Biochemist: The target is a lipoate-protein ligase from Thermoprotei, possibly just one domain of it, and the design is an 87-residue minibinder.

Target sequence: MNNSIKKSITHRVPGGKTLKIDAEFKDDVIVDIVISGDFFAYPEEGIEMLENDLKGKTINEAIRIIDDYRDKIELLGISLDNIKNLLIEIFRGES

Starting design: EPIYDLVLVNEKRFKLKKNGELIAYIKAKLDSDGIPIESEVFLSDDLPVGAEIEMNFIDLNGVVKKIKATVKSRKGDEVIFQFELIQ

Folding the sequences together gives this model.
């Protein structure tokens, strides 16, 4: 029996950039995640790296991983806190 | 006249580039032949519904195919492109 839940959230950051997170959860585990938007990341592949690191992690592990990315990527138009807060919100916000 | 590249980077990710500059990270949707179908893109460009843009689609092997992107719908900066192979 497949008990995963798919959730999506879109956030328009002041200044015109949009961040969208599509995530699938099974209990507190991120089964899948796609981070989209019209922001810039350096290195450019940093978003895919982050997605891959989050896949298979619990929400609490994911929070720590996102915080550790301060040393790995630079974002313009959005922030790692934006990603973290939206991920927490979609994990919790249904309830 | 801008040159658009739609670059497939893995099974879940397109990158949209305009004149070589990354402008969007996009969730990938492909048909069974590996051709783009449709994507939601966040763009500030003034592309109206029905606008058609030729793009270079670059697959995972680096093979370039010409595709036509049509603006299917638009709400502010939220654009839905529908794609089809040219040729």
């Amino acid at each position: 029996m497949n008990n995963s839940i798919k959730k999506s959230i879109t956030h328009r950051v002041p200044g015109g950039k949009t961040l969208k997170i599509d995530a699938e959860f099974k209990d507190d585990v991120i089964v899948d995640i796609v981070i989209s938007g019209d922001f810039f990341a350096y290195p450019e592949e940093g978003i895919e790296m982050l997605e891959n690191d989050l896949k298979g992690k619990t929400i609490n592990e994911a929070i720590r991983i996102i915080d550790d990315y301060r040393d790995k990527i630079e974002l313009l138009g959005i922030s790692l806190d934006n990603i973290k807060n939206l991920l927490i919100e979609i994990f919790r916000g249904e309830s | 006249e801008p040159i658009y590249d739609l670059v497939l980077v893995n099974e879940k990710r397109f990158k949209l580039k305009k004149n070589g500059e990354l402008i969007a990270y996009i969730k990938a949707k492909l048909d069974s032949d590996g051709i783009p179908i449709e994507s939601e893109v966040f763009l500030s460009d003034d592309l109206p519904v029905g606008a058609e843009i030729e793009m270079n689609f670059i697959d995972l092997n680096g093979v370039v195919k010409k595709i036509k992107a049509t603006v299917k719908s638009r709400k502010g900066d939220e654009v839905i492109f529908q794609f089809e192979l040219i040729q």

How does the design sit?

Structural biologist: All structures and effects here are computed, and none comes from a binding measurement. The binder's third strand lies against a target strand, with a backbone hydrogen bond from binder Tyr25 to target Gly37. On one side, binder Arg13, Lys15 and Lys17 face a helix and adjoining loop bearing the target's Glu44, Glu48 and Glu51. On the other, binder Phe42 rests on the target's sheet. I will call the best design so far the template.

Biochemist: What does Tyr25Met do, in the binder's third strand?

Structural biologist: It brings a large predicted loss. Besides pairing through its backbone, Tyr25 packs against the target's Phe39, Ala41 and Ile47 and hydrogen bonds to the backbone of target Glu44. With methionine, no reliable binding pose emerges. It is hydrophobic but has neither ring nor hydroxyl, which suggests that greasiness alone is insufficient.

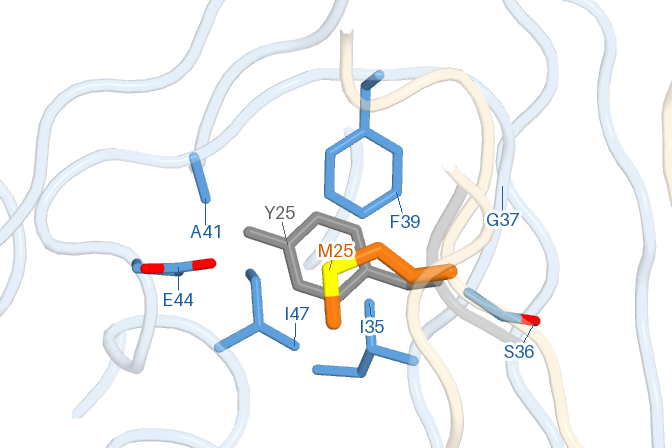
Tyr25Met near target Gly37, Phe39, Ala41, Glu44 and Ile47, with the old side chain gray, the new one orange and target residues blue. Throughout, dashed lines are the polar contacts of just the one model drawn; only those that persist from model to model count as bonds in the text.

Biochemist: And Tyr25Arg?

Structural biologist: That is a much poorer predicted binder, again without a dependable pose. Arginine can donate hydrogen bonds and there are target glutamates nearby, but its flexible, charged side chain is probably a bad substitute for a ring against Phe39 and Ile47.

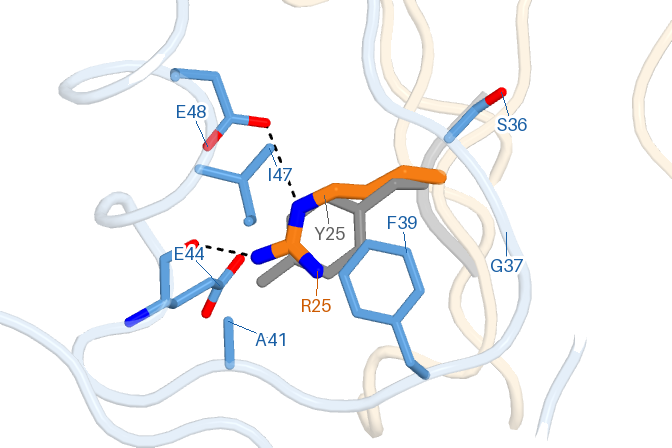
Tyr25Arg with target Phe39, Ala41, Glu44, Ile47 and Glu48.

Biochemist: How about Lys27Ser in the third strand, together with Asp77Ser in a loop?

Structural biologist: The pair is predicted to be harmful. Binder Lys27 lies against target Val34, which serine hardly reaches. Binder Asp77 forms a salt bridge with target Arg12, whereas Ser77 only grazes Arg12 and Thr18. Binder Lys12 also loses its packing on target Asp32 and Val34. Both swaps shorten a contacting side chain, and this round cannot divide the blame.

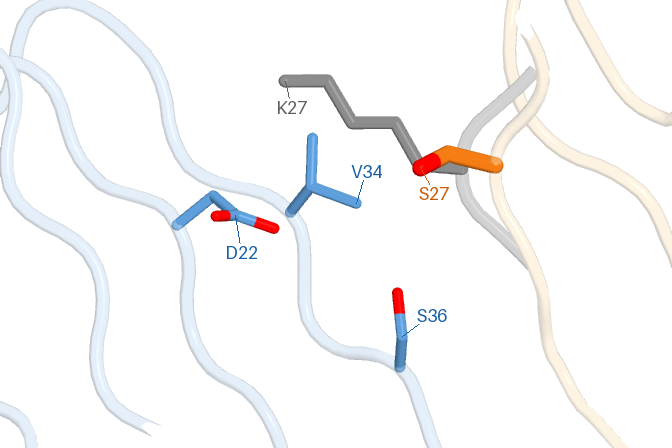
Lys27Ser beside target Asp22, Val34 and Ser36.

Biochemist: What if Tyr25Arg is combined with Phe42Ile, in the fourth strand?

Structural biologist: That is expected to reduce affinity sharply, and the pose becomes uncertain. In the template, binder Phe42 spreads over target Thr10, Thr18, Lys20 and Asp38. Isoleucine offers less flat surface, but Tyr25Arg is very damaging by itself, so we learn little about position 42.

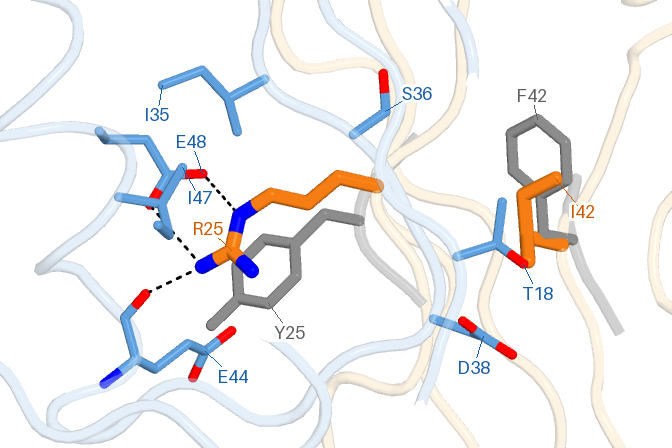
Tyr25Arg and Phe42Ile with target Thr18, Asp38, Glu44 and Ile47.

Biochemist: What comes of Ile23Leu, also in the third strand?

Structural biologist: A predicted loss. Binder Ile23 only brushes target Gly37 and Asp38, and leucine brushes just Asp38. Such faint contacts explain little. Isoleucine branches at its beta carbon, a shape that favors strands, so the cost may lie within the binder.

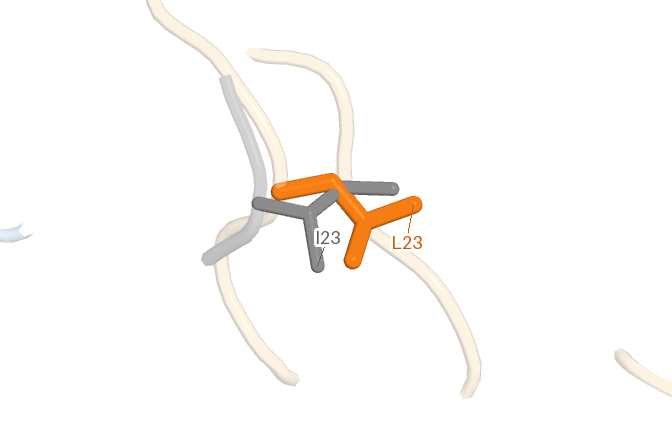
Ile23Leu, with no target residue near enough to be drawn.

Biochemist: And Asp77Ser alone?

Structural biologist: It makes a poorer predicted binder. The salt bridge to target Arg12 disappears, leaving a glancing touch on Thr18. Asp77 does sit near the like-charged target Asp38, but serine apparently relieves that repulsion without supplying any useful contact in return.

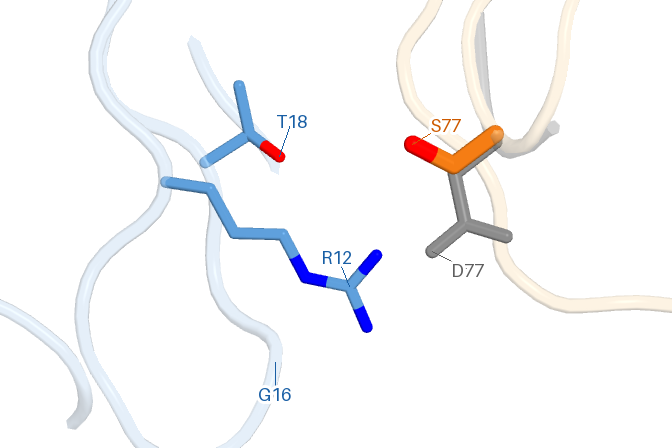
Asp77Ser near target Arg12, Gly16 and Thr18.

Biochemist: What happens with Lys15Ile, in the second strand?

Structural biologist: It is predicted to be very harmful. Binder Lys15 makes salt bridges with target Glu44 and Glu48, and also packs on Glu44 and hydrogen bonds to its backbone. The isoleucine variant cannot be placed with confidence. The likely reason is that a short hydrocarbon offers nothing to those carboxylates.

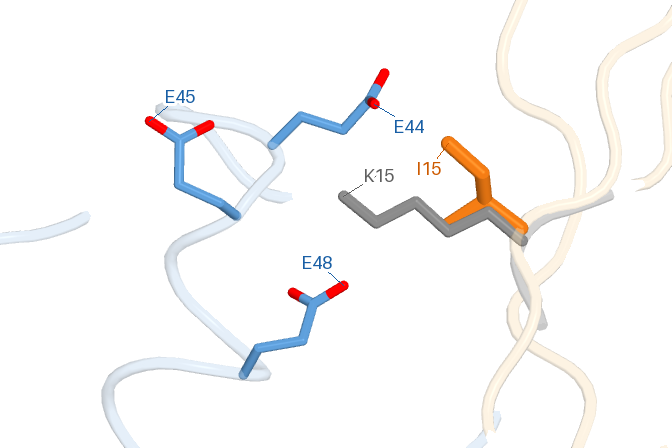
Lys15Ile, laid onto the earlier design's pose, with target Glu44, Glu45 and Glu48.

Biochemist: How does Leu22Val in the third strand fare alongside Asp77Asn?

Structural biologist: Together they give a predicted gain, and both enter the template. Binder Val22 packs on target Glu44, as leucine does. Asn77 trades the salt bridge for hydrogen bonds to target Arg12, Thr18 and Asp38, and binder Lys27 gains a salt bridge with target Asp22. Unlike serine, asparagine sheds the charge while keeping aspartate's reach, and its amide both donates and accepts hydrogen bonds. That is a plausible explanation, but valine also suits strands, and neither swap is isolated.

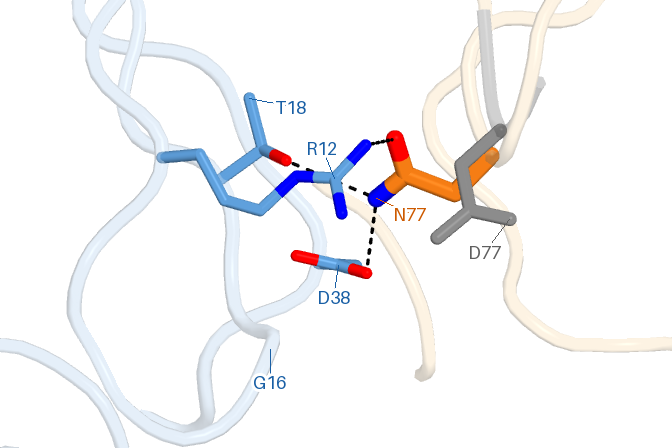
Asp77Asn among target Arg12, Gly16, Thr18 and Asp38.

Biochemist: What about Val9Gln in the first strand, with Asn77Asp?

Structural biologist: The result is a large predicted loss. Binder Val9 packs on target Glu48, and glutamine keeps that contact and adds a hydrogen bond. Binder Asn10 also bonds to Glu48, and binder Ala24 meets target Asp38. However, binder Lys15 loses its salt bridge to Glu48, Tyr25 comes off target Ile47, and Asp77 exchanges the amide's hydrogen bonds for the Arg12 salt bridge. The new contacts may displace better ones, though either swap could be responsible.

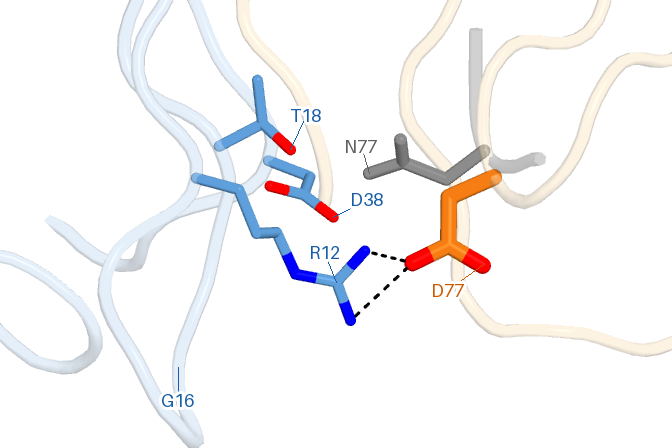
Asn77Asp with target Arg12, Gly16, Thr18 and Asp38.

Biochemist: And Tyr25Asn with Phe42Thr?

Structural biologist: This is a far poorer predicted binder, with no trustworthy pose. Small polar side chains replace both the ring against target Phe39, Ala41 and Ile47 and the ring on the target's sheet. Lost packing is the probable cause, although the share due to each is unknown.

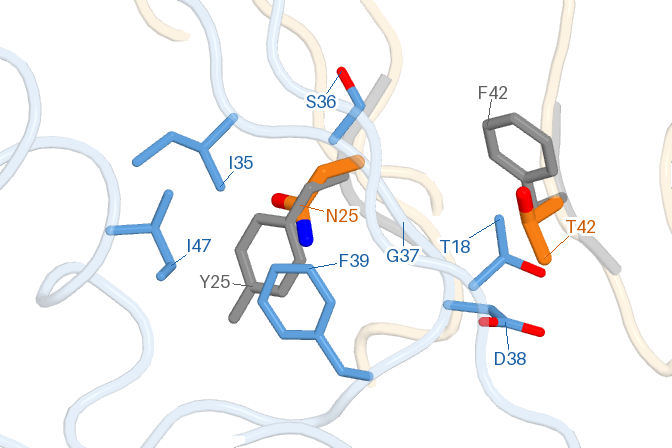
Tyr25Asn and Phe42Thr, laid onto the earlier design's pose, near target Thr18, Gly37, Asp38, Phe39 and Ile47.

Biochemist: What does Glu40Ser do, in the fourth strand?

Structural biologist: It is expected to enhance affinity, and it joins the template. Binder Glu40 has a salt bridge with target Lys20, while serine makes no lasting target contact. The additions come elsewhere: binder Glu21 hydrogen bonds to target Tyr42, binder Phe42 packs on target Gly37, and binder Ser44 hydrogen bonds to target Lys17. Meanwhile binder Lys27 loses target Asp22, and Asn77 loses target Arg12. Perhaps the smaller side chain lets the binder settle differently, in a way worth more than an exposed ion pair.

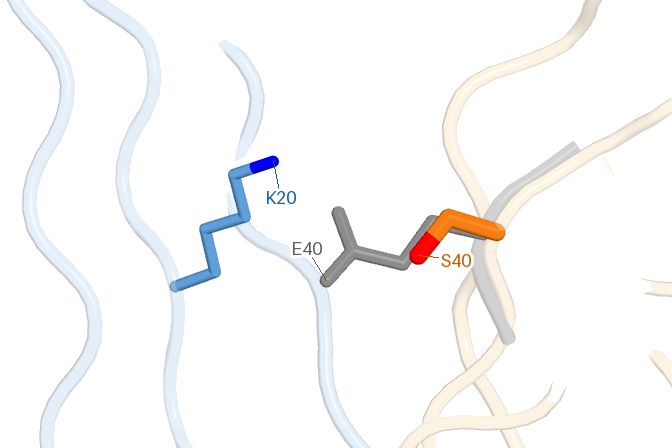
Glu40Ser opposite target Lys20.

Biochemist: How does Ile26Val turn out, in the third strand?

Structural biologist: It is predicted to be strongly harmful. Either side chain makes only marginal contact with target Ser36, so direct contacts do not explain it. Yet binder Glu21 loses target Tyr42, binder Phe42 loses target Gly37, and binder Ser44 loses target Asp38. Removing one methyl group may alter the packing that holds this strand in position.

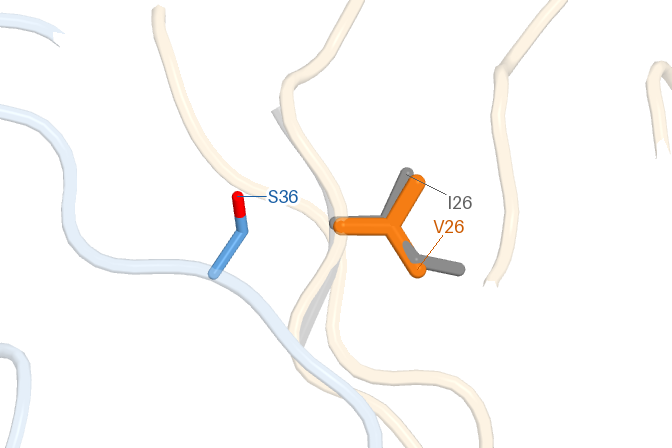
Ile26Val beside target Ser36.

Biochemist: What of Arg13Ser in the second strand, paired with Lys27Tyr?

Structural biologist: They are expected to reduce affinity greatly. Binder Arg13 hydrogen bonds to the backbone of target Ile35 and forms a salt bridge with Glu51. Serine does neither, merely skimming Val34 and Glu51. Binder Tyr27 keeps the packing on target Val34 and adds Asp22, while binder Lys12 stops packing on target Asp32. I suspect the missing arginine, but the pair cannot establish that.

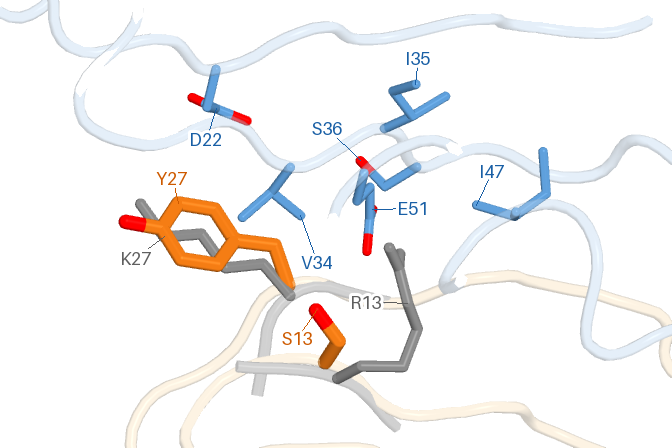
Arg13Ser and Lys27Tyr with target Asp22, Val34, Ile35 and Glu51.

Biochemist: And Lys15Gln together with Val22Ala?

Structural biologist: Here there is a large predicted loss and no convincing pose. Glutamine is polar but neutral, so it cannot reproduce the salt bridges from Lys15 to target Glu44 and Glu48. Alanine also has less surface than valine to lay against Glu44. Both changes plausibly weaken the hold on the same acidic patch.

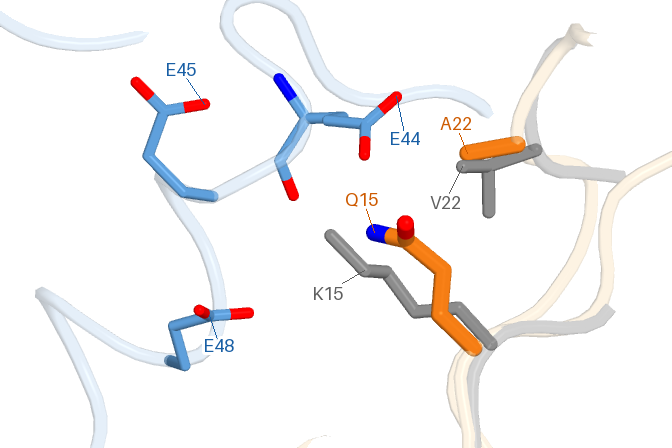
Lys15Gln and Val22Ala, laid onto the earlier design's pose, facing target Glu44, Glu45 and Glu48.

Biochemist: What about Glu21Tyr in the third strand, with Ser44Lys in a loop?

Structural biologist: That combination is a much poorer predicted binder, and its placement is unresolved. In the template, binder Glu21 packs on target Phe40 and hydrogen bonds to target Tyr42, while binder Ser44 bonds to target Lys17 and Asp38. Tyrosine could crowd the first site, and lysine would bring positive charge near target Lys17. Either might account for the result.

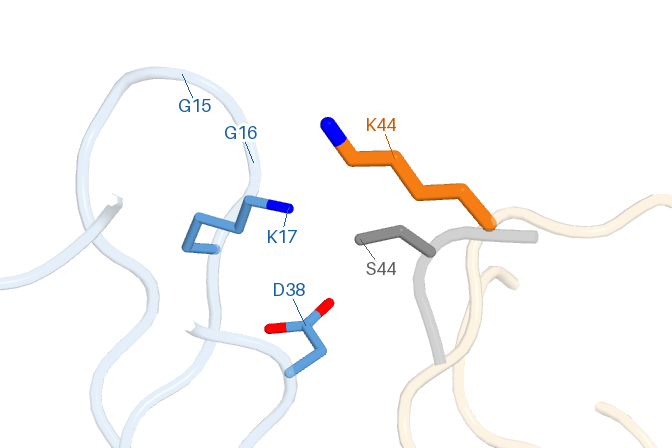
Ser44Lys near target Gly15, Gly16, Lys17 and Asp38.

Biochemist: How does Arg13Met fare?

Structural biologist: By itself it is predicted to be very harmful, leaving no credible pose. Methionine keeps much of arginine's length but can make neither the hydrogen bond to the backbone of target Ile35 nor the salt bridge with Glu51. Taken with the serine variant, this suggests the charged guanidinium tip is what counts.

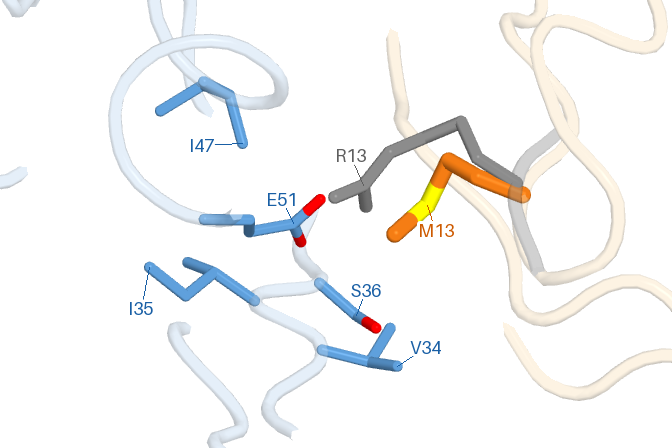
Arg13Met, laid onto the earlier design's pose, with target Val34, Ile35, Ile47 and Glu51.

Biochemist: And Lys15Tyr with Tyr25Val?

Structural biologist: They bring a severe predicted loss, with the pose again in doubt. Position 15 gives up the charge that pairs with target Glu44 and Glu48, and position 25 gives up the ring against target Phe39, Ala41 and Ile47. The effects cannot be separated, but they agree with the single swaps at both positions.

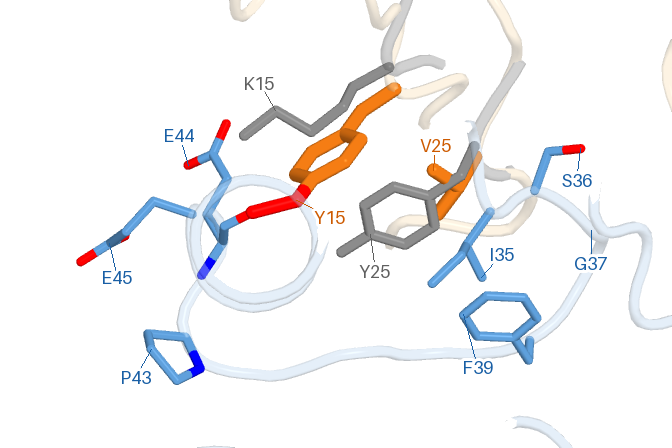
Lys15Tyr and Tyr25Val near target Gly37, Phe39, Glu44 and Glu45.

Biochemist: What does Leu43Tyr do, in the fourth strand?

Structural biologist: It is expected to reduce affinity. Leucine and tyrosine both scarcely touch target Asp38, but the neighboring binder Ser44 loses its hydrogen bond to target Lys17. The bulkier ring may nudge the end of the strand without adding a contact of its own.

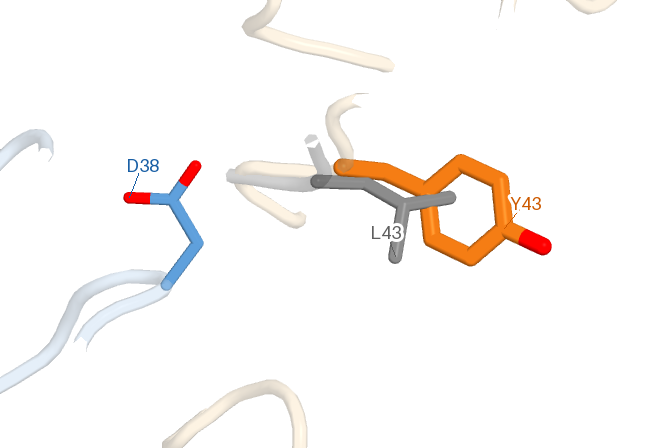
Leu43Tyr beside target Asp38.

Biochemist: So which design is best overall?

Structural biologist: The template carrying Leu22Val, Glu40Ser and Asp77Asn. It is a far better predicted binder than the start, and its interface is modelled with confidence.

Final design: EPIYDLVLVNEKRFKLKKNGEVIAYIKAKLDSDGIPIESSVFLSDDLPVGAEIEMNFIDLNGVVKKIKATVKSRKGNEVIFQFELIQ

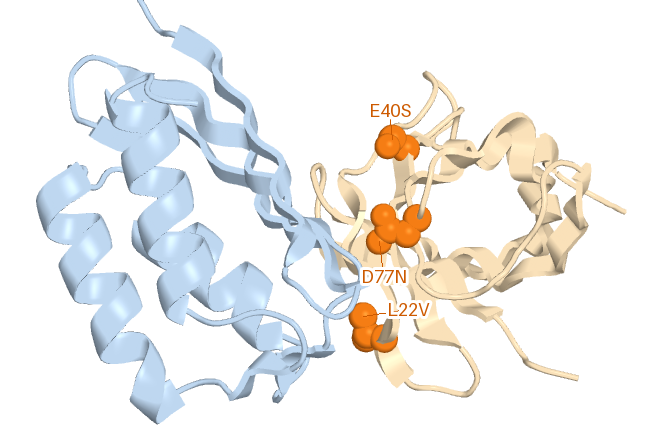
The whole final complex, with the target pale blue, the binder pale orange and side chains that differ from the start shown as orange spheres.

Biochemist: What does this target want from a binder?

Structural biologist: The predictions favor tyrosine at binder position 25, pairing with target Gly37 and packing against Phe39, Ala41 and Ile47. They also favor long, positive side chains: Arg13 for the target's Ile35 backbone and Glu51, and Lys15 for its Glu44 and Glu48. Single swaps support all three. Binder Phe42 on the target's sheet, Val9 and Val22 against the glutamates, Lys27 on target Val34, and the hydrogen bonds from Glu21 and Ser44 all look useful, but these positions change only in pairs.

Toward the edges, the predictions favor a small serine at binder position 40 and, less certainly, a neutral amide at 77 that bonds to target Thr18 and Asp38. They argue against removing the ring at 25 or the charges at 13 and 15, against serine at 77, and against assuming that every salt bridge helps. They also favor keeping binder Ile23, Ile26 and Leu43, where even a conservative swap can carry a predicted cost despite almost no contact with the target.